# Fitting a helical minibinder to the loops of a cupin

The target is a cupin from Alphaproteobacteria, possibly one domain of a larger protein. Its site is mostly loops, where acidic side chains lie among prolines, glycines and exposed backbone. The chemical problem is to cover the nonpolar patches with two helices while compensating the polar groups for the water they lose. All structures and binding effects described here come from computation, not experiment.

Target sequence: MKSAKTNLDFHAIDTVGGFEPRPGGVDGITQKIFGDDMDPAARRGSRTRLLRMDPGCETPEAHAHDYFEELYILEGDLIIIDGPDDERRFEAPSYARRAPGAMHGPVRTETGCLMLEFARYDDADTGGT

Starting binder: SYEEIERKIEKNRERQKRGVKSILEEMEFELSDPGLTEEQRQEIIDMYEMNLELLAKWGRKFRKDIEKSLEELKKSQ

Predicted complex (target, then binder):
Amino acid sequence: MKSAKTNLDFHAIDTVGGFEPRPGGVDGITQKIFGDDMDPAARRGSRTRLLRMDPGCETPEAHAHDYFEELYILEGDLIIIDGPDDERRFEAPSYARRAPGAMHGPVRTETGCLMLEFARYDDADTGGT
Amino acid sequence: SYEEIERKIEKNRERQKRGVKSILEEMEFELSDPGLTEEQRQEIIDMYEMNLELLAKWGRKFRKDIEKSLEELKKSQ
């Protein structure tokens, strides 16, 4: 069911504890979900979560998604691996927006990285079916 | 150096292996939901197939960049 659809008043966020593993996830990356009613089959819904990468962590894959995604680096650093001699380092505060279908390569962190992720299906195209 | 190039080749290979494993494990987890319709199941498969193709494409680009570096090193010998 849609956890993001219920009211949630202002409250303090614990950015250290209470993180959970991601299903099928890479070791060293954990999450704390604030709301998630994503339905990929219906191309509807949104997700708001914190993502935490432990120091030295690297994702091994490149991928793309069919949903819109915004990422805000709140603490630490993120290194974008574009090639064998082509890395770009970003520190907090930093922002990225990924359109549906946009690919990104592997990323890593040196000091650890805390990010806020907002993912959503924009302009729900119900497929006119 | 030749040693640096060799390390980059091995790193690229390692990333490809870990990436394929990660993608397939995540797909298996999502497909384990007994509530999926046939359409939902196919959408999941399509998404992960696309991501395997993107991973392979990224790996080929990375290798081409390494090969270019190797050629430049050979010319400097």

Substitutions always refer to the binder. Each mutant is built from, and compared with, the parent sequence, meaning the best design up to that point.

## Helix 1 and target Glu58

The first mutant combines Arg18→Gln, Gly19→Lys and Gln40→Tyr. Binder Arg18 hydrogen-bonds to the backbone of target Glu58 and rests on Pro60. Binder Gly19 grazes target Pro60 and Glu61, while Gln40, on helix 2, meets target Ala41. We'd expect this variant to bind far more weakly than the parent sequence. It has no reliable modelled placement. Losing the arginine or crowding the space beside glycine could be responsible, but the effects cannot be separated.

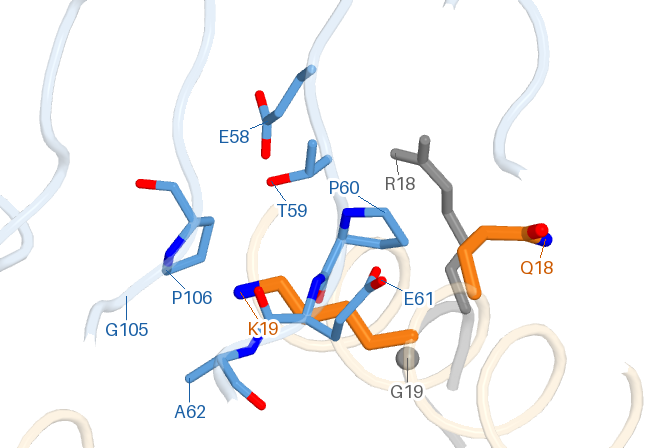
Arg18→Gln and Gly19→Lys, laid onto the parent's pose near target Glu58, Pro60 and Glu61, with old side chains gray, new ones orange and target residues blue. Dashes in these pictures mark polar contacts in a single prediction; some don't hold up in repeat predictions, and the text doesn't count them.

Next come Arg15→Tyr and Ser22→Asn. Binder Arg15 forms a salt bridge with target Glu58 and lies against Ile81; binder Ser22 skims target Gly24, Val26 and Glu61. Predicted affinity after these substitutions is sharply reduced, and the binding geometry is uncertain. Tyrosine cannot replace the charge pairing, a plausible cause, although the larger residue at 22 may contribute.

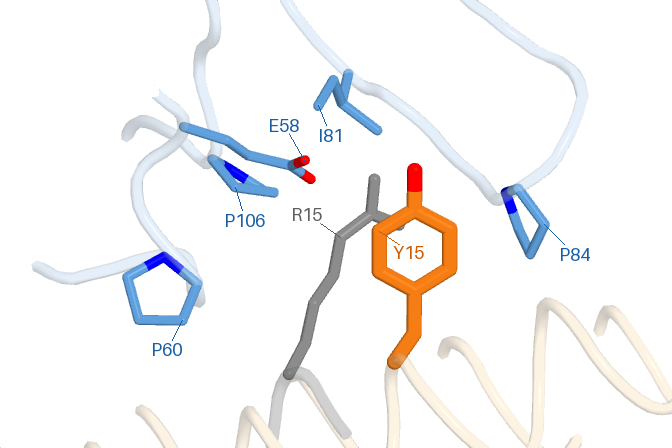
Arg15→Tyr beside target Glu58, Pro60 and Ile81.

## Helix 2 along the target's 61–64 and 81–85 stretches

Asn51→Gln, Leu54→Ala and Trp58→Gln arrive together. Binder Asn51 touches target His63 and hydrogen-bonds to the Ala64 backbone. Binder Leu54 covers target His63, Ala64 and Met103, and binder Trp58 covers target Ala62, Ile81, Gly105 and Pro106. The variant is expected to fall far short of the parent sequence. No dependable complex emerges, perhaps because so much of the helix face changes at once.

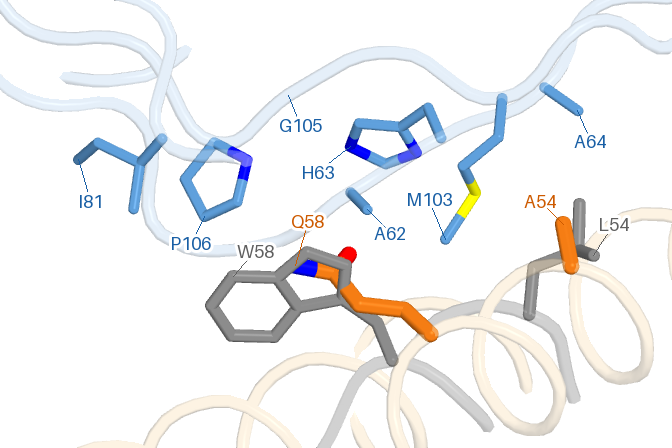
Trp58→Gln and Leu54→Ala near target Ala62, His63, Ala64 and Met103.

Asp65→Glu lengthens a side chain that leans on target Pro84. With it, the target should find the binder an essentially unchanged partner. Glutamate keeps the charge and the proline contact. Binder Phe62 picks up target Ile81 and Asp82 while binder Trp58 loses Ile81, apparently an even exchange. The parent sequence stays.

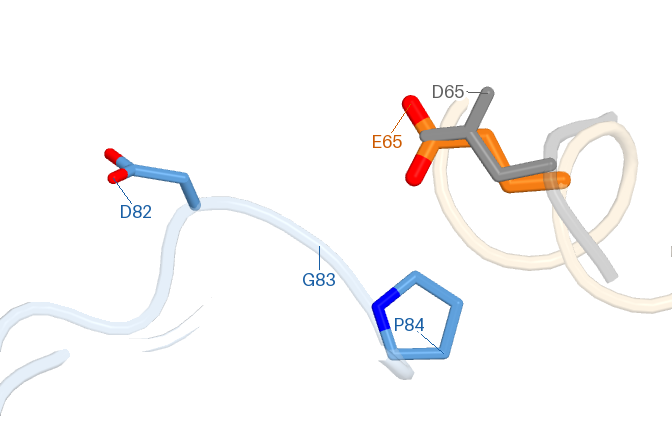
Asp65→Glu beside target Gly83 and Pro84.

Leu55→His replaces a nonpolar residue lying against target Glu61. When it is applied, binding is predicted to strengthen, and this mutant becomes the parent sequence. His55 hydrogen-bonds to the backbone of target Ala62. Binder Ser22 now touches and hydrogen-bonds to target Glu61, and binder Arg15 reaches target Pro60. Histidine probably suits this spot because it can satisfy a polar backbone group that leucine cannot.

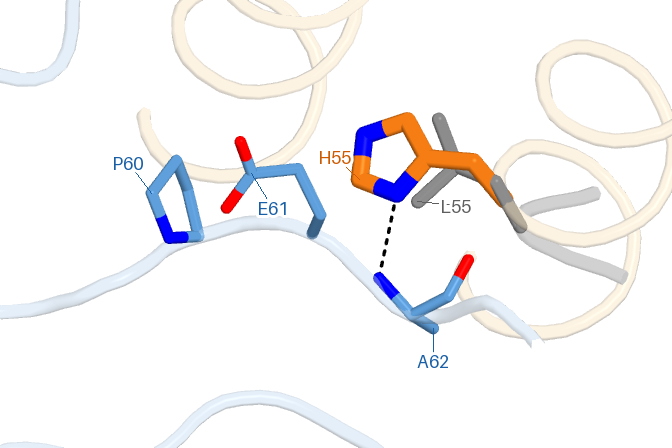
Leu55→His beside target Pro60, Glu61 and Ala62.

## The glycine-rich loop and the centre of the site

The next mutant pairs Glu25→Arg with Trp58→Gln. Binder Glu25 only brushes target Gly24 and Gly25, while binder Trp58 spans target Ala62, Ile81, Met103, Gly105 and Pro106. Here, modelled binding gets better, and both substitutions are carried forward.

Arg25 lies along target Gly24, hydrogen-bonds to the Gly25 backbone and forms a salt bridge with Asp27. Gln58 keeps target Ala62 and hydrogen-bonds to the Gly105 backbone. Binder Phe29 and Phe62 gain target Gly24 and Asp82, respectively, while binder Lys8 loses a hydrogen bond to the target Pro84 backbone and Ser22 sits less snugly on target Glu61. The new polar pairings may outweigh the lost aromatic surface, though neither substitution can claim the gain alone. Gln58, present in an earlier loss, is evidently acceptable in this setting.

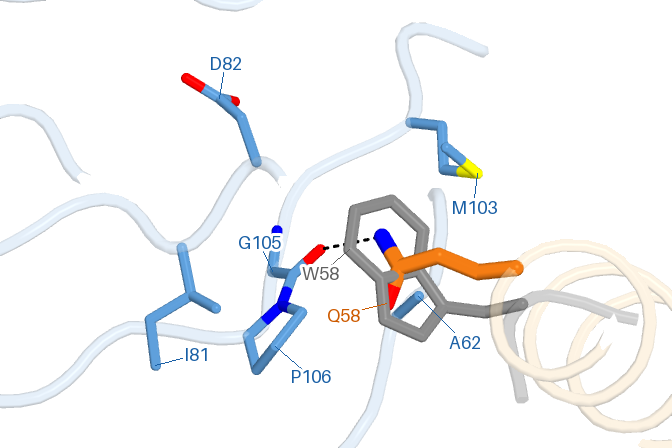
Trp58→Gln among target Ala62, Ile81, Gly105 and Pro106.

Arg25→Lys alters the residue that engages target Gly24, Gly25 and Asp27. We'd expect binding on par with the parent sequence, which is retained. Lysine keeps both glycine interactions but loses the salt bridge, suggesting that pairing with Asp27 adds little.

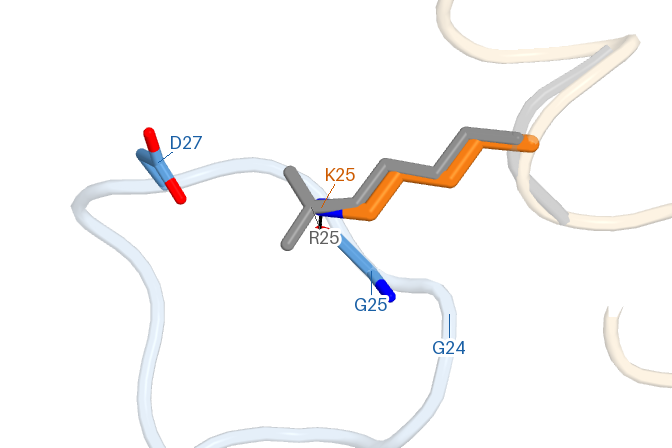
Arg25→Lys beside target Gly24, Gly25 and Asp27.

Arg18→Glu comes with His55→Ile. Binder Arg18 now has a salt bridge to target Glu58 and touches Pro60; binder His55 contacts target Glu61 and bonds to the Ala62 backbone. Computed affinity is greatly reduced, with no trustworthy placement. Glutamate would face a like charge, and isoleucine has no side-chain hydrogen-bonding group, so either could be costly.

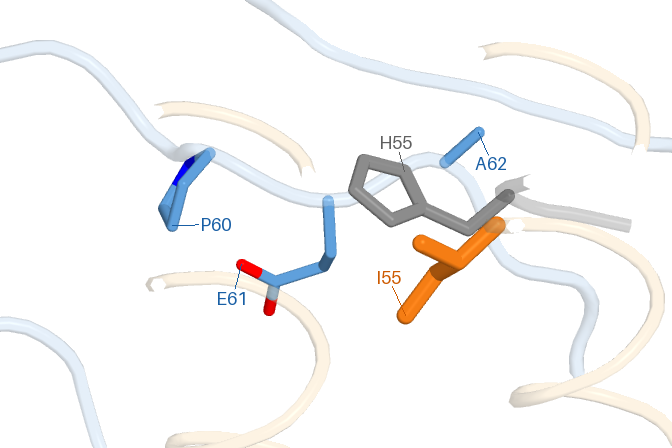
His55→Ile near target Pro60, Glu61 and Ala62.

## The patch around target Pro84

Gln58→Ile, Phe62→Leu and Ile66→Ala change successive turns of helix 2. Binder Gln58 meets target Ala62 and Gly105, binder Phe62 covers target Ile81 through Pro84 plus Pro106, and binder Ile66 touches target Pro84. This variant is expected to lag far behind the parent sequence. Its position on the target is unresolved. Removing a hydrogen-bonding group while shrinking the cover over Pro84 may leave too little to hold the helix.

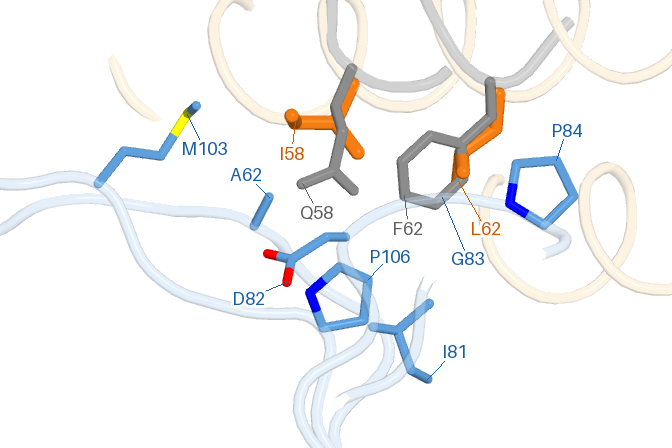
Phe62→Leu and Gln58→Ile near target Ala62, Ile81, Pro84 and Pro106.

Another mutant carries Phe29→Tyr, Phe62→Trp and Ser69→Gln. Binder Phe29 rests on target Pro23 and Gly24, Phe62 covers the patch just described, and Ser69 hardly reaches target Asp85. The target is predicted to find this a tighter partner, and it becomes the parent sequence.

Trp62 spreads a larger ring over the same residues, and Gln69 hydrogen-bonds to target Asp85. Tyr29 keeps only target Pro23, and binder Asp65 eases off target Pro84. Broader aromatic cover and the longer reach of glutamine are plausible contributors, but neither is isolated.

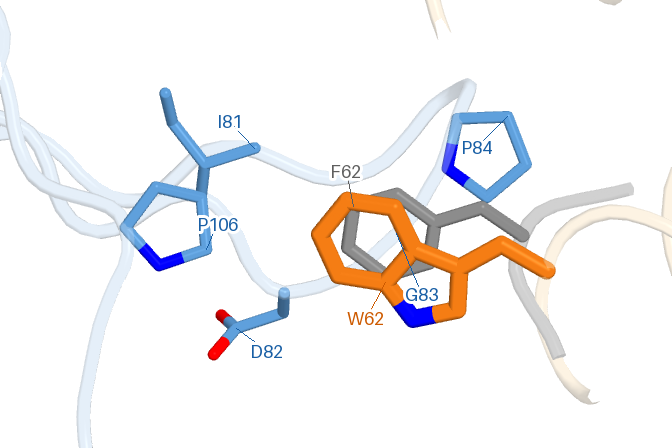
Phe62→Trp over target Ile81, Asp82, Gly83, Pro84 and Pro106.

Arg15→Val, Glu26→Leu and Trp62→Arg follow. Binder Arg15 pairs with target Glu58 and touches Pro60, Ile81 and Pro106. Binder Glu26 sits near the like-charged target Glu61, and Trp62 covers the Pro84 patch. With these applied, binding should weaken greatly. No credible pose is found. Any relief of repulsion at 26 is probably swamped by losing both the salt bridge and the broad ring.

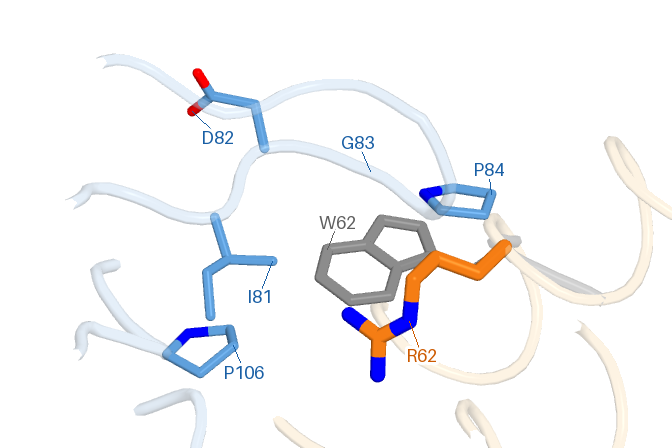
Trp62→Arg, laid onto the parent's pose, near target Ile81, Pro84 and Pro106.

## The rim and the target's His63–Ala64 loop

Gln40→Glu, Ile44→Phe and Met47→Phe lie early in helix 2. Binder Gln40 touches target Ala41, and the other two have no consistent partner. Predicted binding stays about where it was, as does the parent sequence. Glu40 keeps target Ala41, Phe44 grazes target Pro40, and Phe47 meets target His65. These peripheral contacts seem to be worth little.

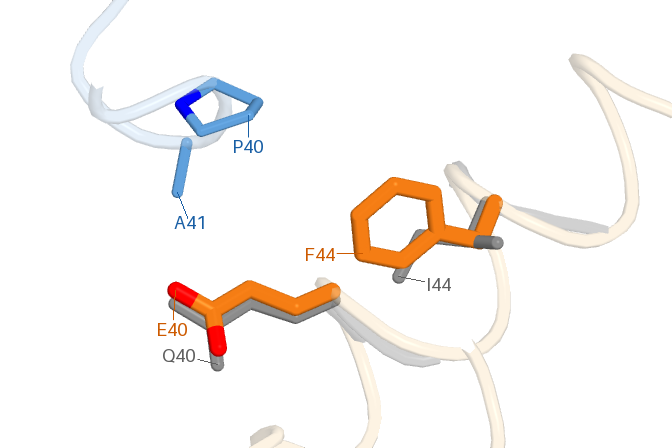
Gln40→Glu and Ile44→Phe beside target Pro40 and Ala41.

Tyr29→Ser is combined with Asn51→Tyr. Binder Tyr29 rests on target Pro23, while binder Asn51 touches target His63 and bonds to the Ala64 backbone. We'd expect much weaker binding than the parent's. Yet those interactions all persist, with added contact between Tyr51 and target Ala64 and between binder Lys8 and target Asp85. The contacts do not explain the drop.

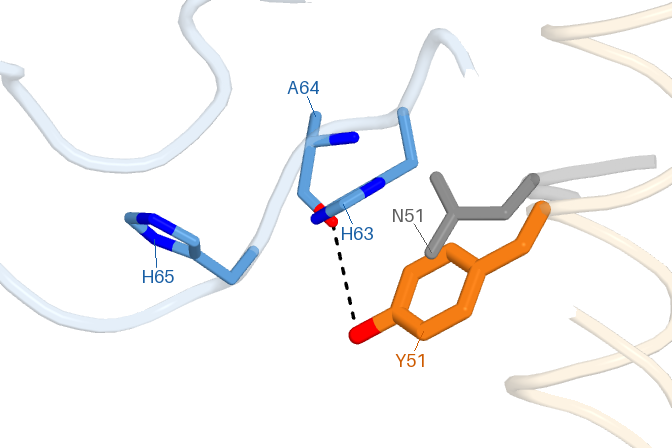
Asn51→Tyr beside target His63, Ala64 and His65.

## Both helices and the flanking loops

Lys8→Pro accompanies Asp65→Glu. Binder Lys8 forms a salt bridge with target Asp85, and binder Asp65 just reaches target Pro84. Modelled affinity is reduced. Pro8 has no lasting target contact, while Glu65 settles against Pro84. Because Asp65→Glu alone was neutral in an earlier parent, proline is the likelier cause: it removes the charge and may distort helix 1.

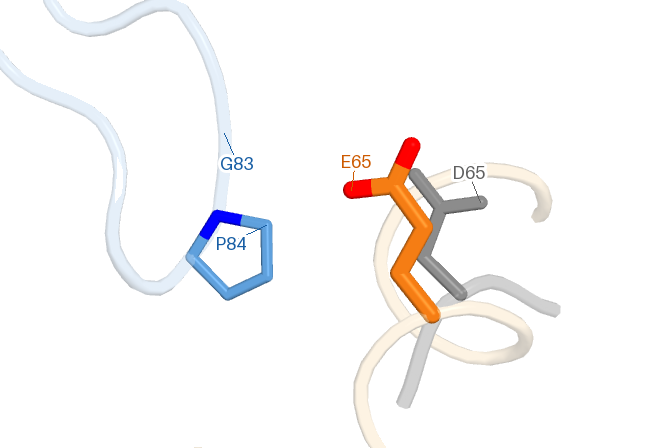
Asp65→Glu next to target Gly83 and Pro84.

Ser22→Phe, Arg25→Tyr and Glu43→Asn come next. Binder Ser22 hydrogen-bonds to target Glu61, Arg25 engages target Gly24, Gly25 and Asp27, and Glu43 has no regular partner. The variant is expected to bind far less well than the parent sequence. Phe22 presses on target Val26 and Glu61, Tyr25 keeps only target Gly24, Asn43 brushes target Ala41, and binder Gln58 gains target Met103. Covering Glu61 with a ring that cannot replace serine's hydrogen bond may be the main cost.

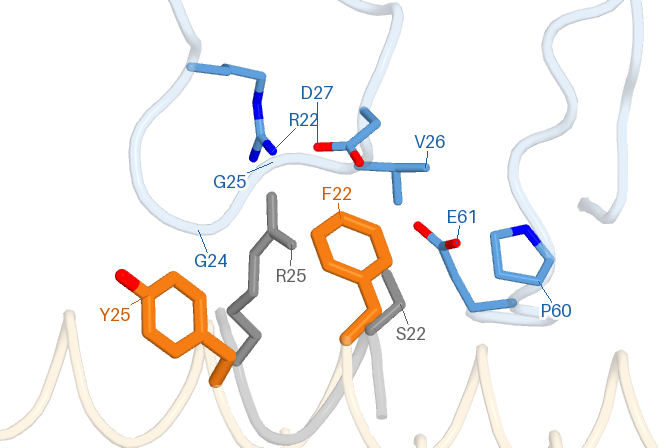
Ser22→Phe and Arg25→Tyr near target Gly24, Val26, Asp27 and Glu61.

Asn51→Thr, made alone, shortens the residue that meets target His63 and the Ala64 backbone. The target is predicted to find this a looser partner. Thr51 keeps His63 but loses the hydrogen bond, and added contact between binder Lys8 and target Asp85 does not compensate. That bond probably matters, though the Tyr51 mutant shows that keeping it is no guarantee.

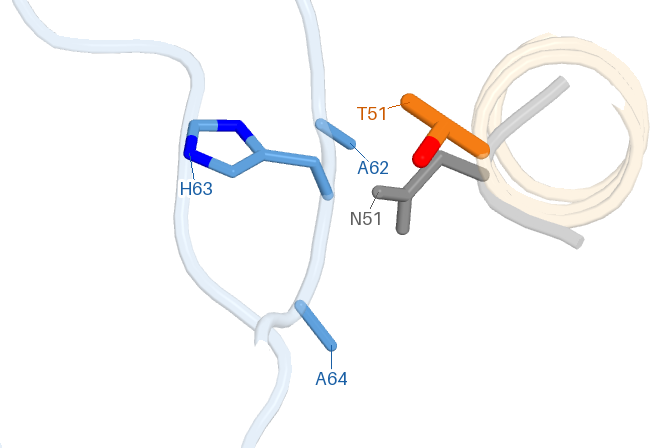
Asn51→Thr beside target Ala62, His63 and Ala64.

Lys8→Asn, Arg18→Asn and Tyr29→Ile all affect helix 1, where the old residues pair with target Asp85, pair with target Glu58 and rest on target Pro23, respectively. With these in place, binding should weaken. Asn8 hydrogen-bonds to target Asp85 and touches Pro84, Asn18 retains only target Pro60, and Ile29 skims target Pro23 and Gly24. Binder Arg25 also loses its bond to target Gly25. Weaker charge pairing and poorer cover of Pro23 may both contribute.

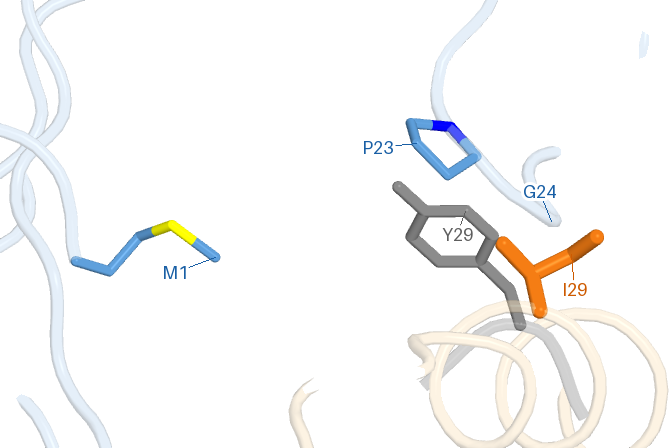
Tyr29→Ile near target Pro23 and Gly24.

Arg25→Asn, Tyr29→Phe and Gln40→Tyr replace the binder's partners for the target's Gly24–Asp27 stretch, Pro23 and Ala41, respectively. Computed binding holds roughly steady, and the parent sequence remains. Asn25 only grazes target Gly24, but Phe29 covers target Pro23 and Gly24, and Tyr40 meets target Pro40 and Ala41. Binder Trp62 gains a hydrogen bond to the target Asp82 backbone, and binder Lys8 sits closer against target Asp85. Either these gains offset the loss of arginine, or position 25 matters less than its contacts suggest.

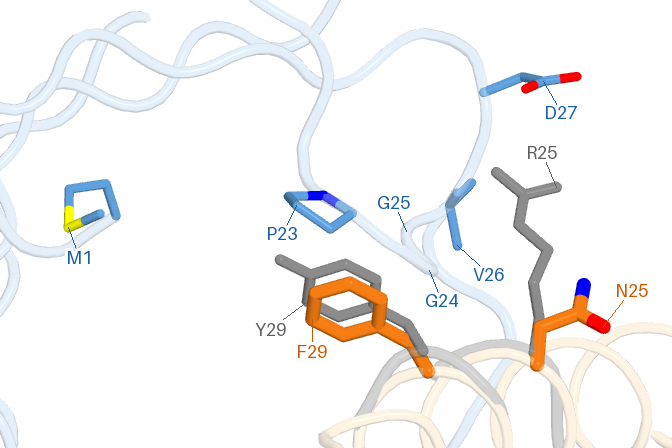
Tyr29→Phe and Arg25→Asn near target Pro23, Gly24, Gly25 and Asp27.

## What this target asks of a binder

The best design overall carries Glu25→Arg, Phe29→Tyr, Leu55→His, Trp58→Gln, Phe62→Trp and Ser69→Gln. It is predicted to bind far better than the starting binder, and its interface is modelled with confidence.

Final binder: SYEEIERKIEKNRERQKRGVKSILREMEYELSDPGLTEEQRQEIIDMYEMNLELHAKQGRKWRKDIEKQLEELKKSQ

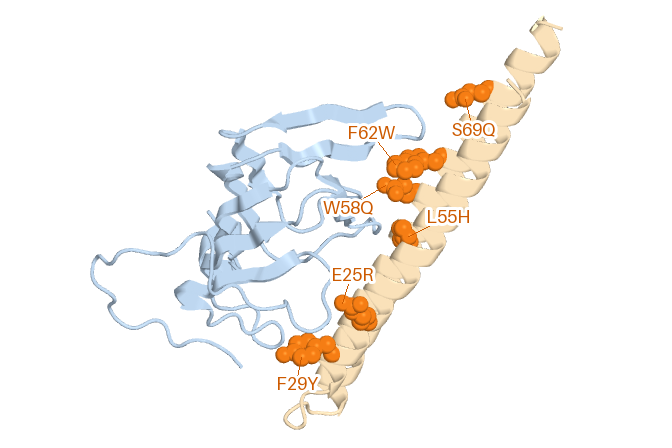
The whole final complex, with the target pale blue, the binder pale orange and side chains that differ from the start shown as orange spheres.

The predictions favor helix 2 side chains that hydrogen-bond to the target's backbone: Asn51 to Ala64, His55 to Ala62 and Gln58 to Gly105. The first two have support from single substitutions. Further along, they favor a large aromatic at binder position 62 over target Ile81 through Pro84, with Ile66 beside it and Gln69 reaching target Asp85.

On helix 1, they favor positive charges, with Arg15 and Arg18 facing target Glu58 and Lys8 facing target Asp85. A small polar residue at 22 suits target Glu61, and an aromatic at 29 suits target Pro23, although all of this rests on combined substitutions. Binder positions 25, 40, 44, 47 and 65 appear more forgiving.

The predictions argue against shortening Asn51 and, less directly, against proline in helix 1, bulk at 22, an acid facing target Glu58, or loss of the ring at 62. Extra nonpolar contact at the rim brings no predicted gain.